# Designing a helical minibinder against a Thermoprotei peroxiredoxin

This site on a peroxiredoxin from Thermoprotei is built mostly from helices and lined with aromatic and aliphatic side chains, with a few charged groups among them. The chemical problem is to cover that uneven, oily surface while leaving the binder enough polar groups to stay soluble.

Target sequence: MSEGKRKLGIVFASGASNRICCLIIYGATALAMGYDVRVHLVNEGLVAFKKDVLPKLSTDDIDLTTFPQYFKPYVETYLKNLKESISSGKVKDWYSWIKELKDLYRDSFKIYACPLAAQFYNIKKEDLADVVDDIKGAEAFLDEVYGGPILYIG

Starting binder, 68 residues: HRKKLSKKERKLLEDLADFLEFQIDFLEEIIDENPDDPELVESLQDWIDEKMDMIEMIEDVLEEDDNQ

Backbone model:
Amino acid sequence: MSEGKRKLGIVFASGASNRICCLIIYGATALAMGYDVRVHLVNEGLVAFKKDVLPKLSTDDIDLTTFPQYFKPYVETYLKNLKESISSGKVKDWYSWIKELKDLYRDSFKIYACPLAAQFYNIKKEDLADVVDDIKGAEAFLDEVYGGPILYIG
Amino acid sequence: HRKKLSKKERKLLEDLADFLEFQIDFLEEIIDENPDDPELVESLQDWIDEKMDMIEMIEDVLEEDDNQ
């Protein structure tokens, strides 16, 4: 059998540019290693996956609260340079990376919106980027990744 | 062990590694502009090392595929 294919769950709770990069790197690597990857979009992570937000997230604000105060101006310089490179087309935006993963891995890569977060933010399925597969609660998400690791990206 | 990666899968991984190198280049520029600030240099080098670890993870997958 495929021995119950290996699974990775990712709970994505942040709308920050520096966090979505982690989602993409660990997601893509696990997919290449033969994992099924399931993403559960909660809180600000769900807001980040709205149609009008996700493409612009690559060039928008990041969460600086986790950096030491003396380090923040240099993080801001780095991120401004990265945003400019994305805006100029030198590198892909986050939507494009995720879309490529979805197209390449199909059923191995699924992204679900948390219904409680969707209700709280008044987000409907049609408001979400086309890479979001469905609205599914935590129980369904946990069942689909049963036995595998779960990464929390917040 | 695992299936052979397609050309598209390999390209995706190679592009992600290149993207991480691109990010590292910006951090190295900040270091080069601030050579007399050892705490800053150490902090940025730590951040670069984290991105280098991600590149190594990707390269390990690609190397394993080469050995298929």

All structures here are predictions, and every binding outcome is computed from their interfaces rather than measured.

The binder has two helices. The first runs from the target's Leu104 and Tyr105, past Trp97, to Tyr78 and Tyr74. The second returns past the target's Phe71, Ile25 and Met33. Each design is made from and compared with the baseline, meaning the best design up to that point.

## E39G

Here's what E39G does to this binder: it raises predicted affinity. Glu39, in the binder's second helix, has no consistent contact with the target, and the glycine replacing it only grazes the target's Tyr70. So faint a contact hardly explains the gain, though removing a charged side chain may let the helix settle more comfortably. E39G joins the baseline.

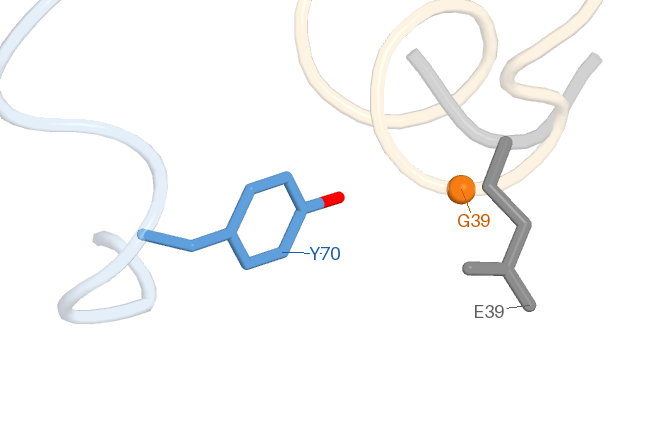
E39G beside the target's Tyr70, with the old side chain in gray, the new one in orange and target residues in blue. In every panel, a dashed line is a polar contact in that particular model; the description keeps to bonds found in a majority of the models.

## F22W and Q23E

Carrying F22W and Q23E, the binder is predicted to hold the target more weakly than the baseline does. In the first helix, Phe22 rests against the target's Ser85, Lys90 and Val91, whereas the larger tryptophan lies against Tyr78, Asn81, Leu82 and Ser85. Glu23 keeps the hydrogen bond that Gln23 makes to the target's Tyr78, but the binder's Leu27 loses contact with that ring. Either the bulk or the new charge could be responsible. Neither substitution is kept.

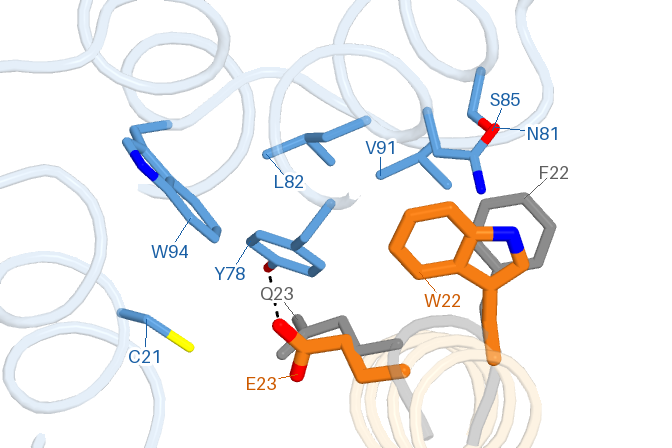
F22W and Q23E with the target's Tyr78, Asn81, Leu82, Ser85 and Val91.

## L44A

The L44A mutant is classed as strongly affinity-reducing in the prediction. Leu44, in the second helix, touches the target's Phe71 in the starting design but has no consistent target contact in this baseline. Alanine only brushes the target's Tyr70. Further away, the binder's Phe19 leaves the target's Trp97 and its Phe22 leaves Val91. Leucine may therefore act as a brace that positions the two helices. Leu44 stays.

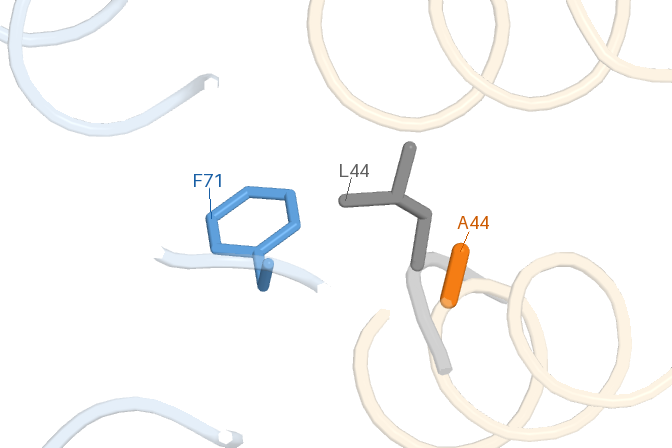
L44A near the target's Phe71.

## R2L and F19W

Introducing R2L and F19W decreases the binder's predicted affinity. Arg2, in the N-terminal loop, leans on the target's Met33, a contact that leucine does not maintain. Phe19, in the first helix, sits among the target's Leu82, Val91, Trp94 and Trp97. Tryptophan trades Leu82 and Trp97 for Cys21 and Ile25, suggesting that the larger ring must sit differently. The two effects cannot be separated, and the baseline stands.

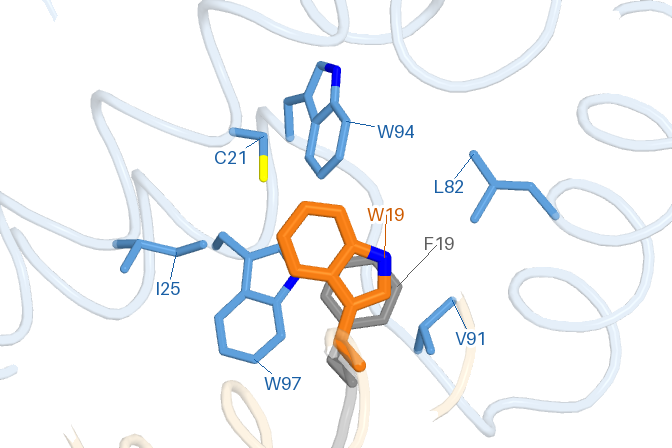
F19W among the target's Cys21, Ile25, Leu82, Val91, Trp94 and Trp97.

## D15I and W47I

At a glance, D15I with W47I seems to hurt predicted binding badly. In the baseline, the binder's Asp15 lies against the target's Trp97, and its Trp47 reaches Ile62, Phe67 and Tyr78. The design cannot be placed on the target with confidence, so there are no new contacts to interpret. Isoleucine is much smaller than tryptophan and lacks aspartate's charge, and either difference might matter. Both substitutions are dropped.

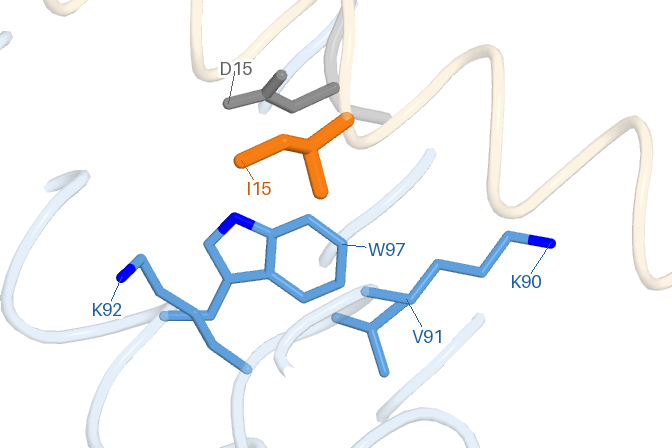
D15I with the target's Lys90, Val91, Lys92 and Trp97.

## Q23E

Here's what Q23E does on its own: it lowers predicted affinity. Glutamate preserves both the hydrogen bond and the packing between binder position 23 and the target's Tyr78. Elsewhere, the binder's Asp15 gains a salt bridge to the target's Lys92 but also approaches the like-charged Glu100. With the local contacts intact, a plausible cause is the cost of drawing a charged group out of water into aromatic surroundings. Gln23 stays.

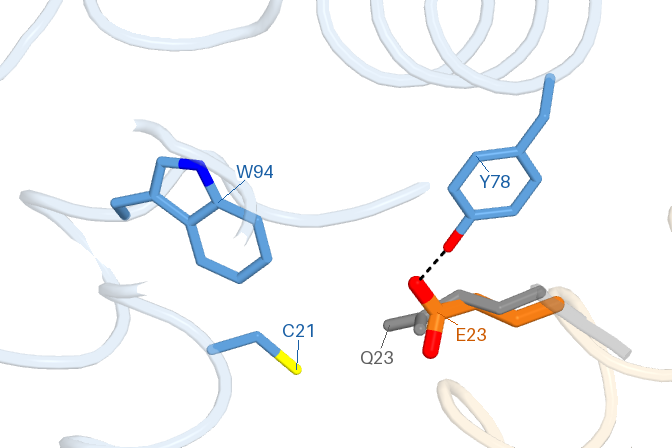
Q23E with the target's Cys21, Tyr78 and Trp94.

## H1G

With H1G, the binder forms a modelled interaction weaker than the baseline's. His1, at the tip of the N-terminal loop, has no regular partner on the target, and glycine just skims the target's Ala32 and Met33. These contacts do not account for the loss, and His1 is retained.

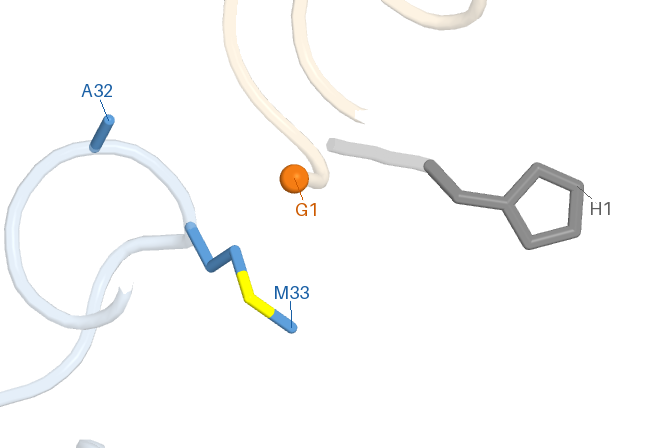
H1G near the target's Ala32 and Met33, with the old binder laid onto the new pose.

## M54I

The prediction classes M54I as strongly affinity-reducing. Met54 extends from the second helix to the target's Ile25, while isoleucine meets Thr29 instead. The binder's Leu12 and Leu27 also lose their contacts with the target's Glu100 and Tyr78, respectively. Both side chains are hydrophobic, so shape is the likely issue: methionine is long and flexible, whereas isoleucine branches close to the backbone. Met54 stays.

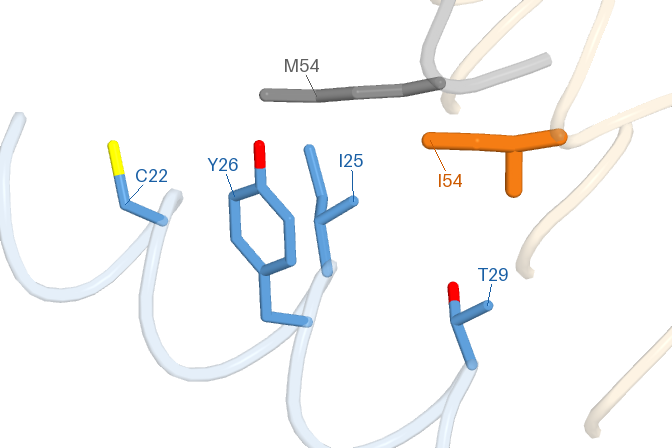
M54I with the target's Cys22, Ile25, Tyr26 and Thr29.

## E9Q and L40V

Introducing E9Q and L40V increases predicted affinity for the target. Glu9, early in the first helix, lies against the target's Leu104 and Tyr105 and hydrogen-bonds to the latter. Glutamine keeps only the packing with Tyr105. In the second helix, Val40 retains leucine's contact with the target's Tyr74 but gives up Phe71.

Although both positions lose contacts, the binder's Leu12 gains the target's Leu104 and its Leu13 gains Ala28. Shedding a charge or trimming a side chain may let the first helix seat more closely, but neither substitution can be credited alone. Both join E39G in the baseline.

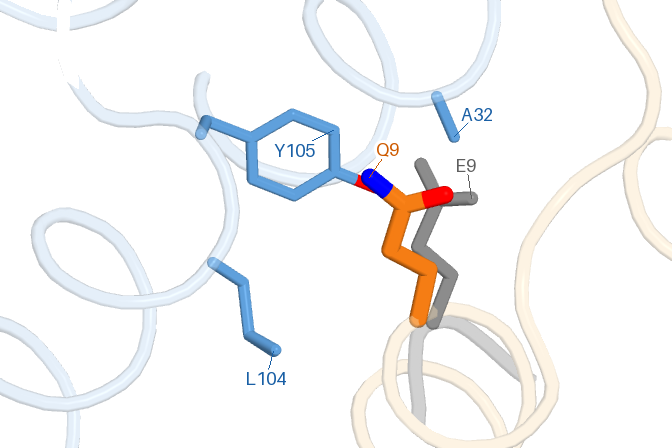
E9Q with the target's Ala32, Leu104 and Tyr105.

## L27R

A quick look at L27R suggests that it hurts predicted binding greatly. Leu27, in the first helix, presses against the target's Tyr78. Arginine gives up that contact and makes only a glancing one with Phe71, while the binder's Phe19 loses the target's Leu82 and Trp97. A long, charged side chain is probably hard to accommodate on this aromatic patch. Leu27 stays.

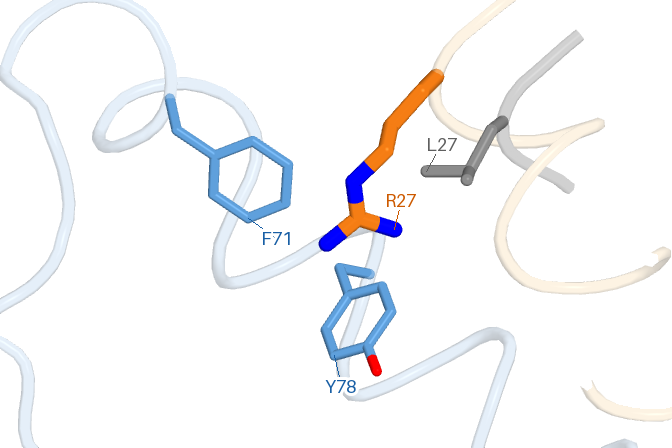
L27R with the target's Phe71 and Tyr78.

## R2M and Q9Y

Here's what R2M and Q9Y do together: they sharply lower predicted affinity. Methionine at binder position 2 adds the target's Ala32 to the existing Met33 contact, and tyrosine at position 9 adds Leu104 to Tyr105. However, the binder's Phe26 loses the target's Leu82. Extra bulk at one end might shift the helix, although the contacts do not clearly explain so large a loss. Neither substitution is kept.

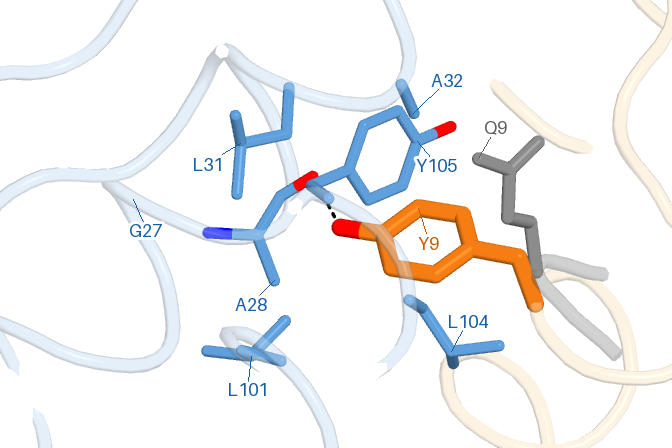
Q9Y with the target's Ala28, Leu31, Ala32, Leu101, Leu104 and Tyr105.

## L44A and M57D

Carrying L44A and M57D, the binder is expected to interact far more weakly than the baseline. Leu44 now touches the target's Phe71, and alanine meets Tyr70 instead. Met57, further along the second helix, covers the target's Tyr26 and Thr29, while the short, charged aspartate keeps neither contact. Because L44A alone is very costly on an earlier baseline, the share due to M57D is unclear. Both are dropped.

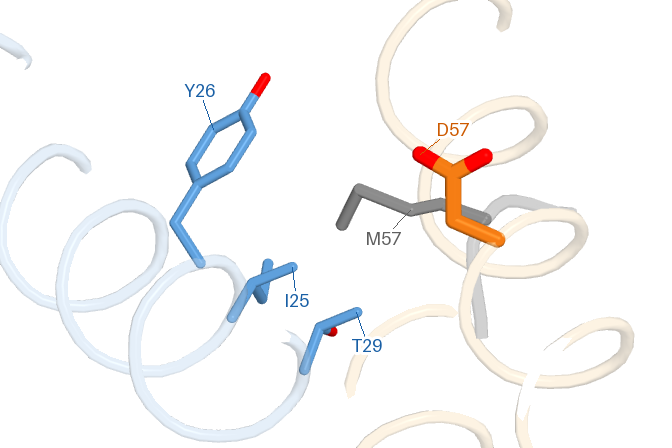
M57D with the target's Ile25, Tyr26 and Thr29.

## L16Y and W47I

The mutant with L16Y and W47I falls in the affinity-reducing class, as modelled. Leu16, in the first helix, sits against the target's Ile24, Ile25 and Trp97. Tyrosine keeps these, reaches Trp94 and hydrogen-bonds to the backbone of Cys21. Meanwhile, Ile47 loses the contacts that Trp47 makes with the target's Val75 and Tyr78. That loss may outweigh any benefit, or tyrosine may itself crowd its neighbours. The baseline is unchanged.

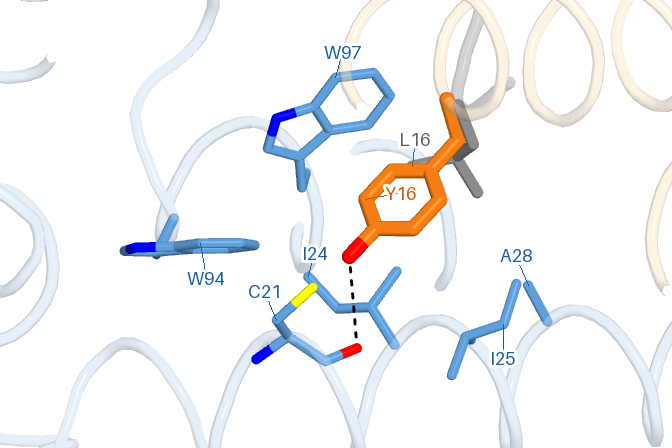
L16Y with the target's Cys21, Ile24, Ile25, Trp94 and Trp97.

## F26L and W47V

Introducing F26L and W47V greatly decreases predicted affinity. The binder's Phe26 spans the target's Tyr78, Asn81 and Leu82, and leucine no longer reaches Leu82. Valine at position 47, like isoleucine, has no consistent target contact. Shrinking both aromatics probably leaves the area around the target's Tyr78 poorly covered, though their separate contributions are unknown. Both aromatics stay.

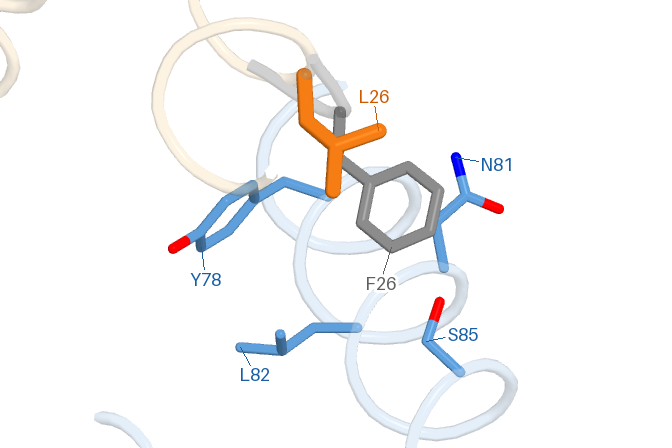
F26L with the target's Tyr78, Asn81, Leu82 and Ser85.

## Q23M

On a quick reading, Q23M seems to hurt predicted binding. Methionine still lies against the target's Tyr78 but cannot reproduce glutamine's hydrogen bond, and the binder's Leu12 loses the target's Trp97. Taken with Q23E, this suggests that position 23 suits a side chain that hydrogen-bonds without carrying a charge. Gln23 stays.

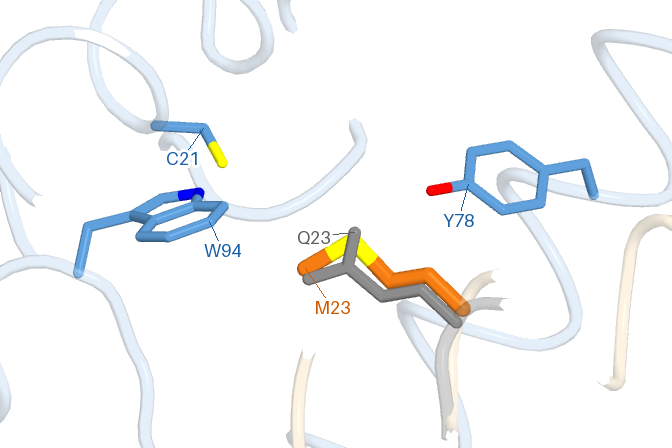
Q23M with the target's Cys21, Tyr78 and Trp94.

## L16M

Here's what L16M does to the binder: it lowers predicted affinity by a wide margin. Methionine keeps leucine's contacts with the target's Ile24, Ile25 and Trp97 and adds Ala28, while the binder's Ile58 loses the target's Ile25. These small shifts do little to explain the size of the drop. Leucine's compact shape may simply fit better, and it is retained.

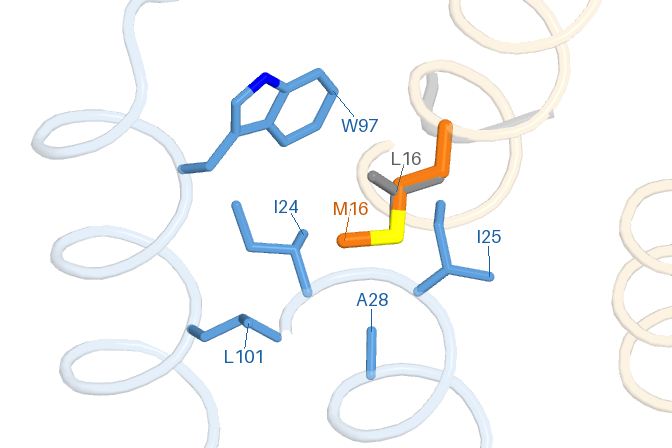
L16M with the target's Ile24, Ile25, Ala28, Trp97 and Leu101.

## F19H and E29F

With F19H and E29F, the binder's computed interaction is far weaker than the baseline's. Histidine at position 19 retains the target's Val91 and Trp94 but loses Leu82 and Trp97. Binder position 29 has no consistent target contact as either glutamate or phenylalanine. The smaller, more polar ring in a hydrophobic pocket is the likelier cause, although E29F could act indirectly. Neither is carried forward.

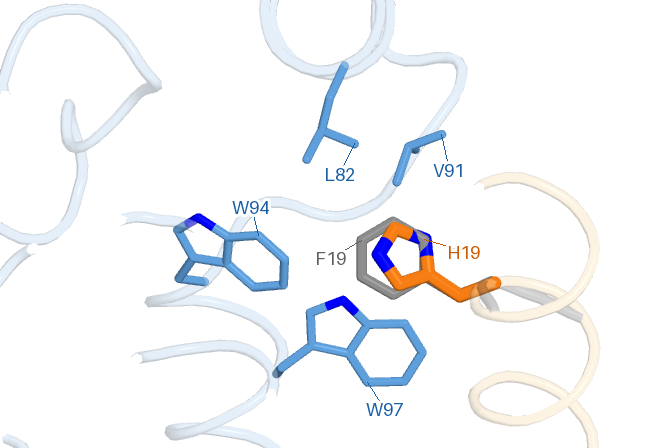
F19H among the target's Leu82, Val91, Trp94 and Trp97.

## F22M and V61D

The F22M and V61D mutant is classed as strongly affinity-reducing by prediction. Met22 keeps phenylalanine's contacts with the target's Ser85 and Val91. Val61, late in the second helix, rests on the target's Met33, whereas aspartate meets Ala32. A carboxylate is likely a poor match for that nonpolar patch, but losing the flat ring at position 22 may also count. The baseline holds.

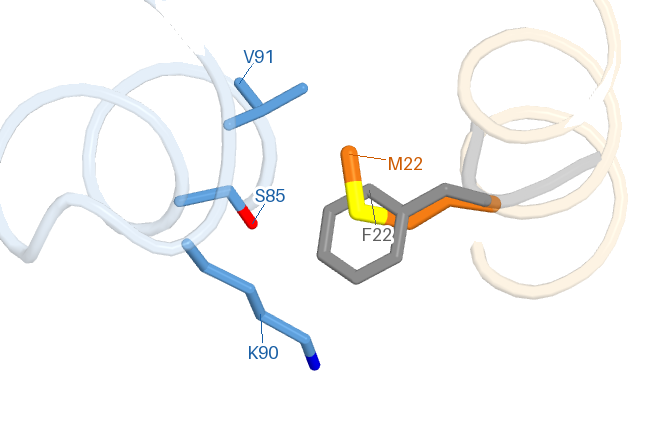
F22M with the target's Ser85, Lys90 and Val91.

## F22W and Q23E alongside E9Q and L40V

Introducing F22W and Q23E into the current baseline decreases predicted affinity, as it does on the earlier one. Trp22 keeps the target's Ser85 and Val91 and adds Asn81 and Leu82, but the binder's Phe26 loses Leu82, as if displaced. Glu23 still hydrogen-bonds to the target's Tyr78. Since Q23E is unfavorable alone, the effect of tryptophan remains uncertain. Neither substitution is kept.

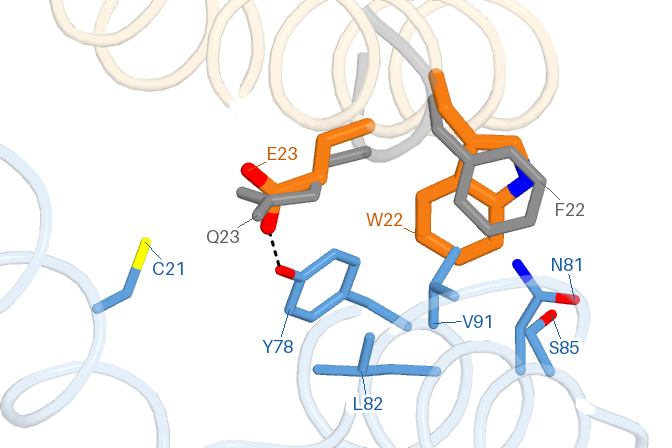
F22W and Q23E with the target's Tyr78, Asn81, Leu82, Ser85 and Val91.

## The resulting binder

The best design carries E9Q, E39G and L40V. Its interface is modelled with confidence, and its predicted binding is far better than that of the starting design.

Final sequence: HRKKLSKKQRKLLEDLADFLEFQIDFLEEIIDENPDDPGVVESLQDWIDEKMDMIEMIEDVLEEDDNQ

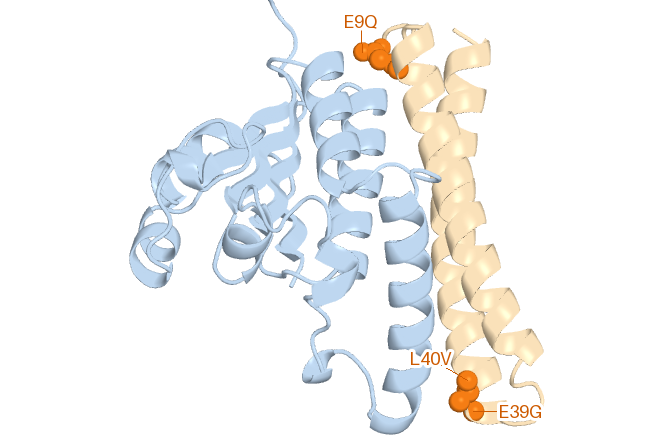
The whole final complex, with the target in pale blue, the binder in pale orange and the side chains that differ from the start as orange spheres.

## What this target wants from a binder

The predictions favor a continuous hydrophobic face with closely matched side-chain shapes. On the binder's first helix, that means compact Leu16 against the target's Ile24, Ile25 and Trp97, Leu27 against Tyr78, and a neutral hydrogen-bonding Gln23 beside the same tyrosine. On the second helix, they favor leucine at position 44 near the target's Phe71 and flexible Met54 reaching Ile25.

They also favor keeping the binder's aromatic Phe19, Phe22, Phe26 and Trp47 and its nonpolar Met57 and Val61, although these positions are only tested in paired substitutions. The predicted gains come from smaller or uncharged residues at the margins: Gly39, and Gln9 together with Val40.

The changes to avoid, by these predictions, are putting charge near the target's Tyr78, shrinking the large hydrophobic side chains and treating one hydrophobic residue as equivalent to another. Added contacts are an unreliable guide, since several designs gain them at the substituted position and are still predicted to bind more weakly.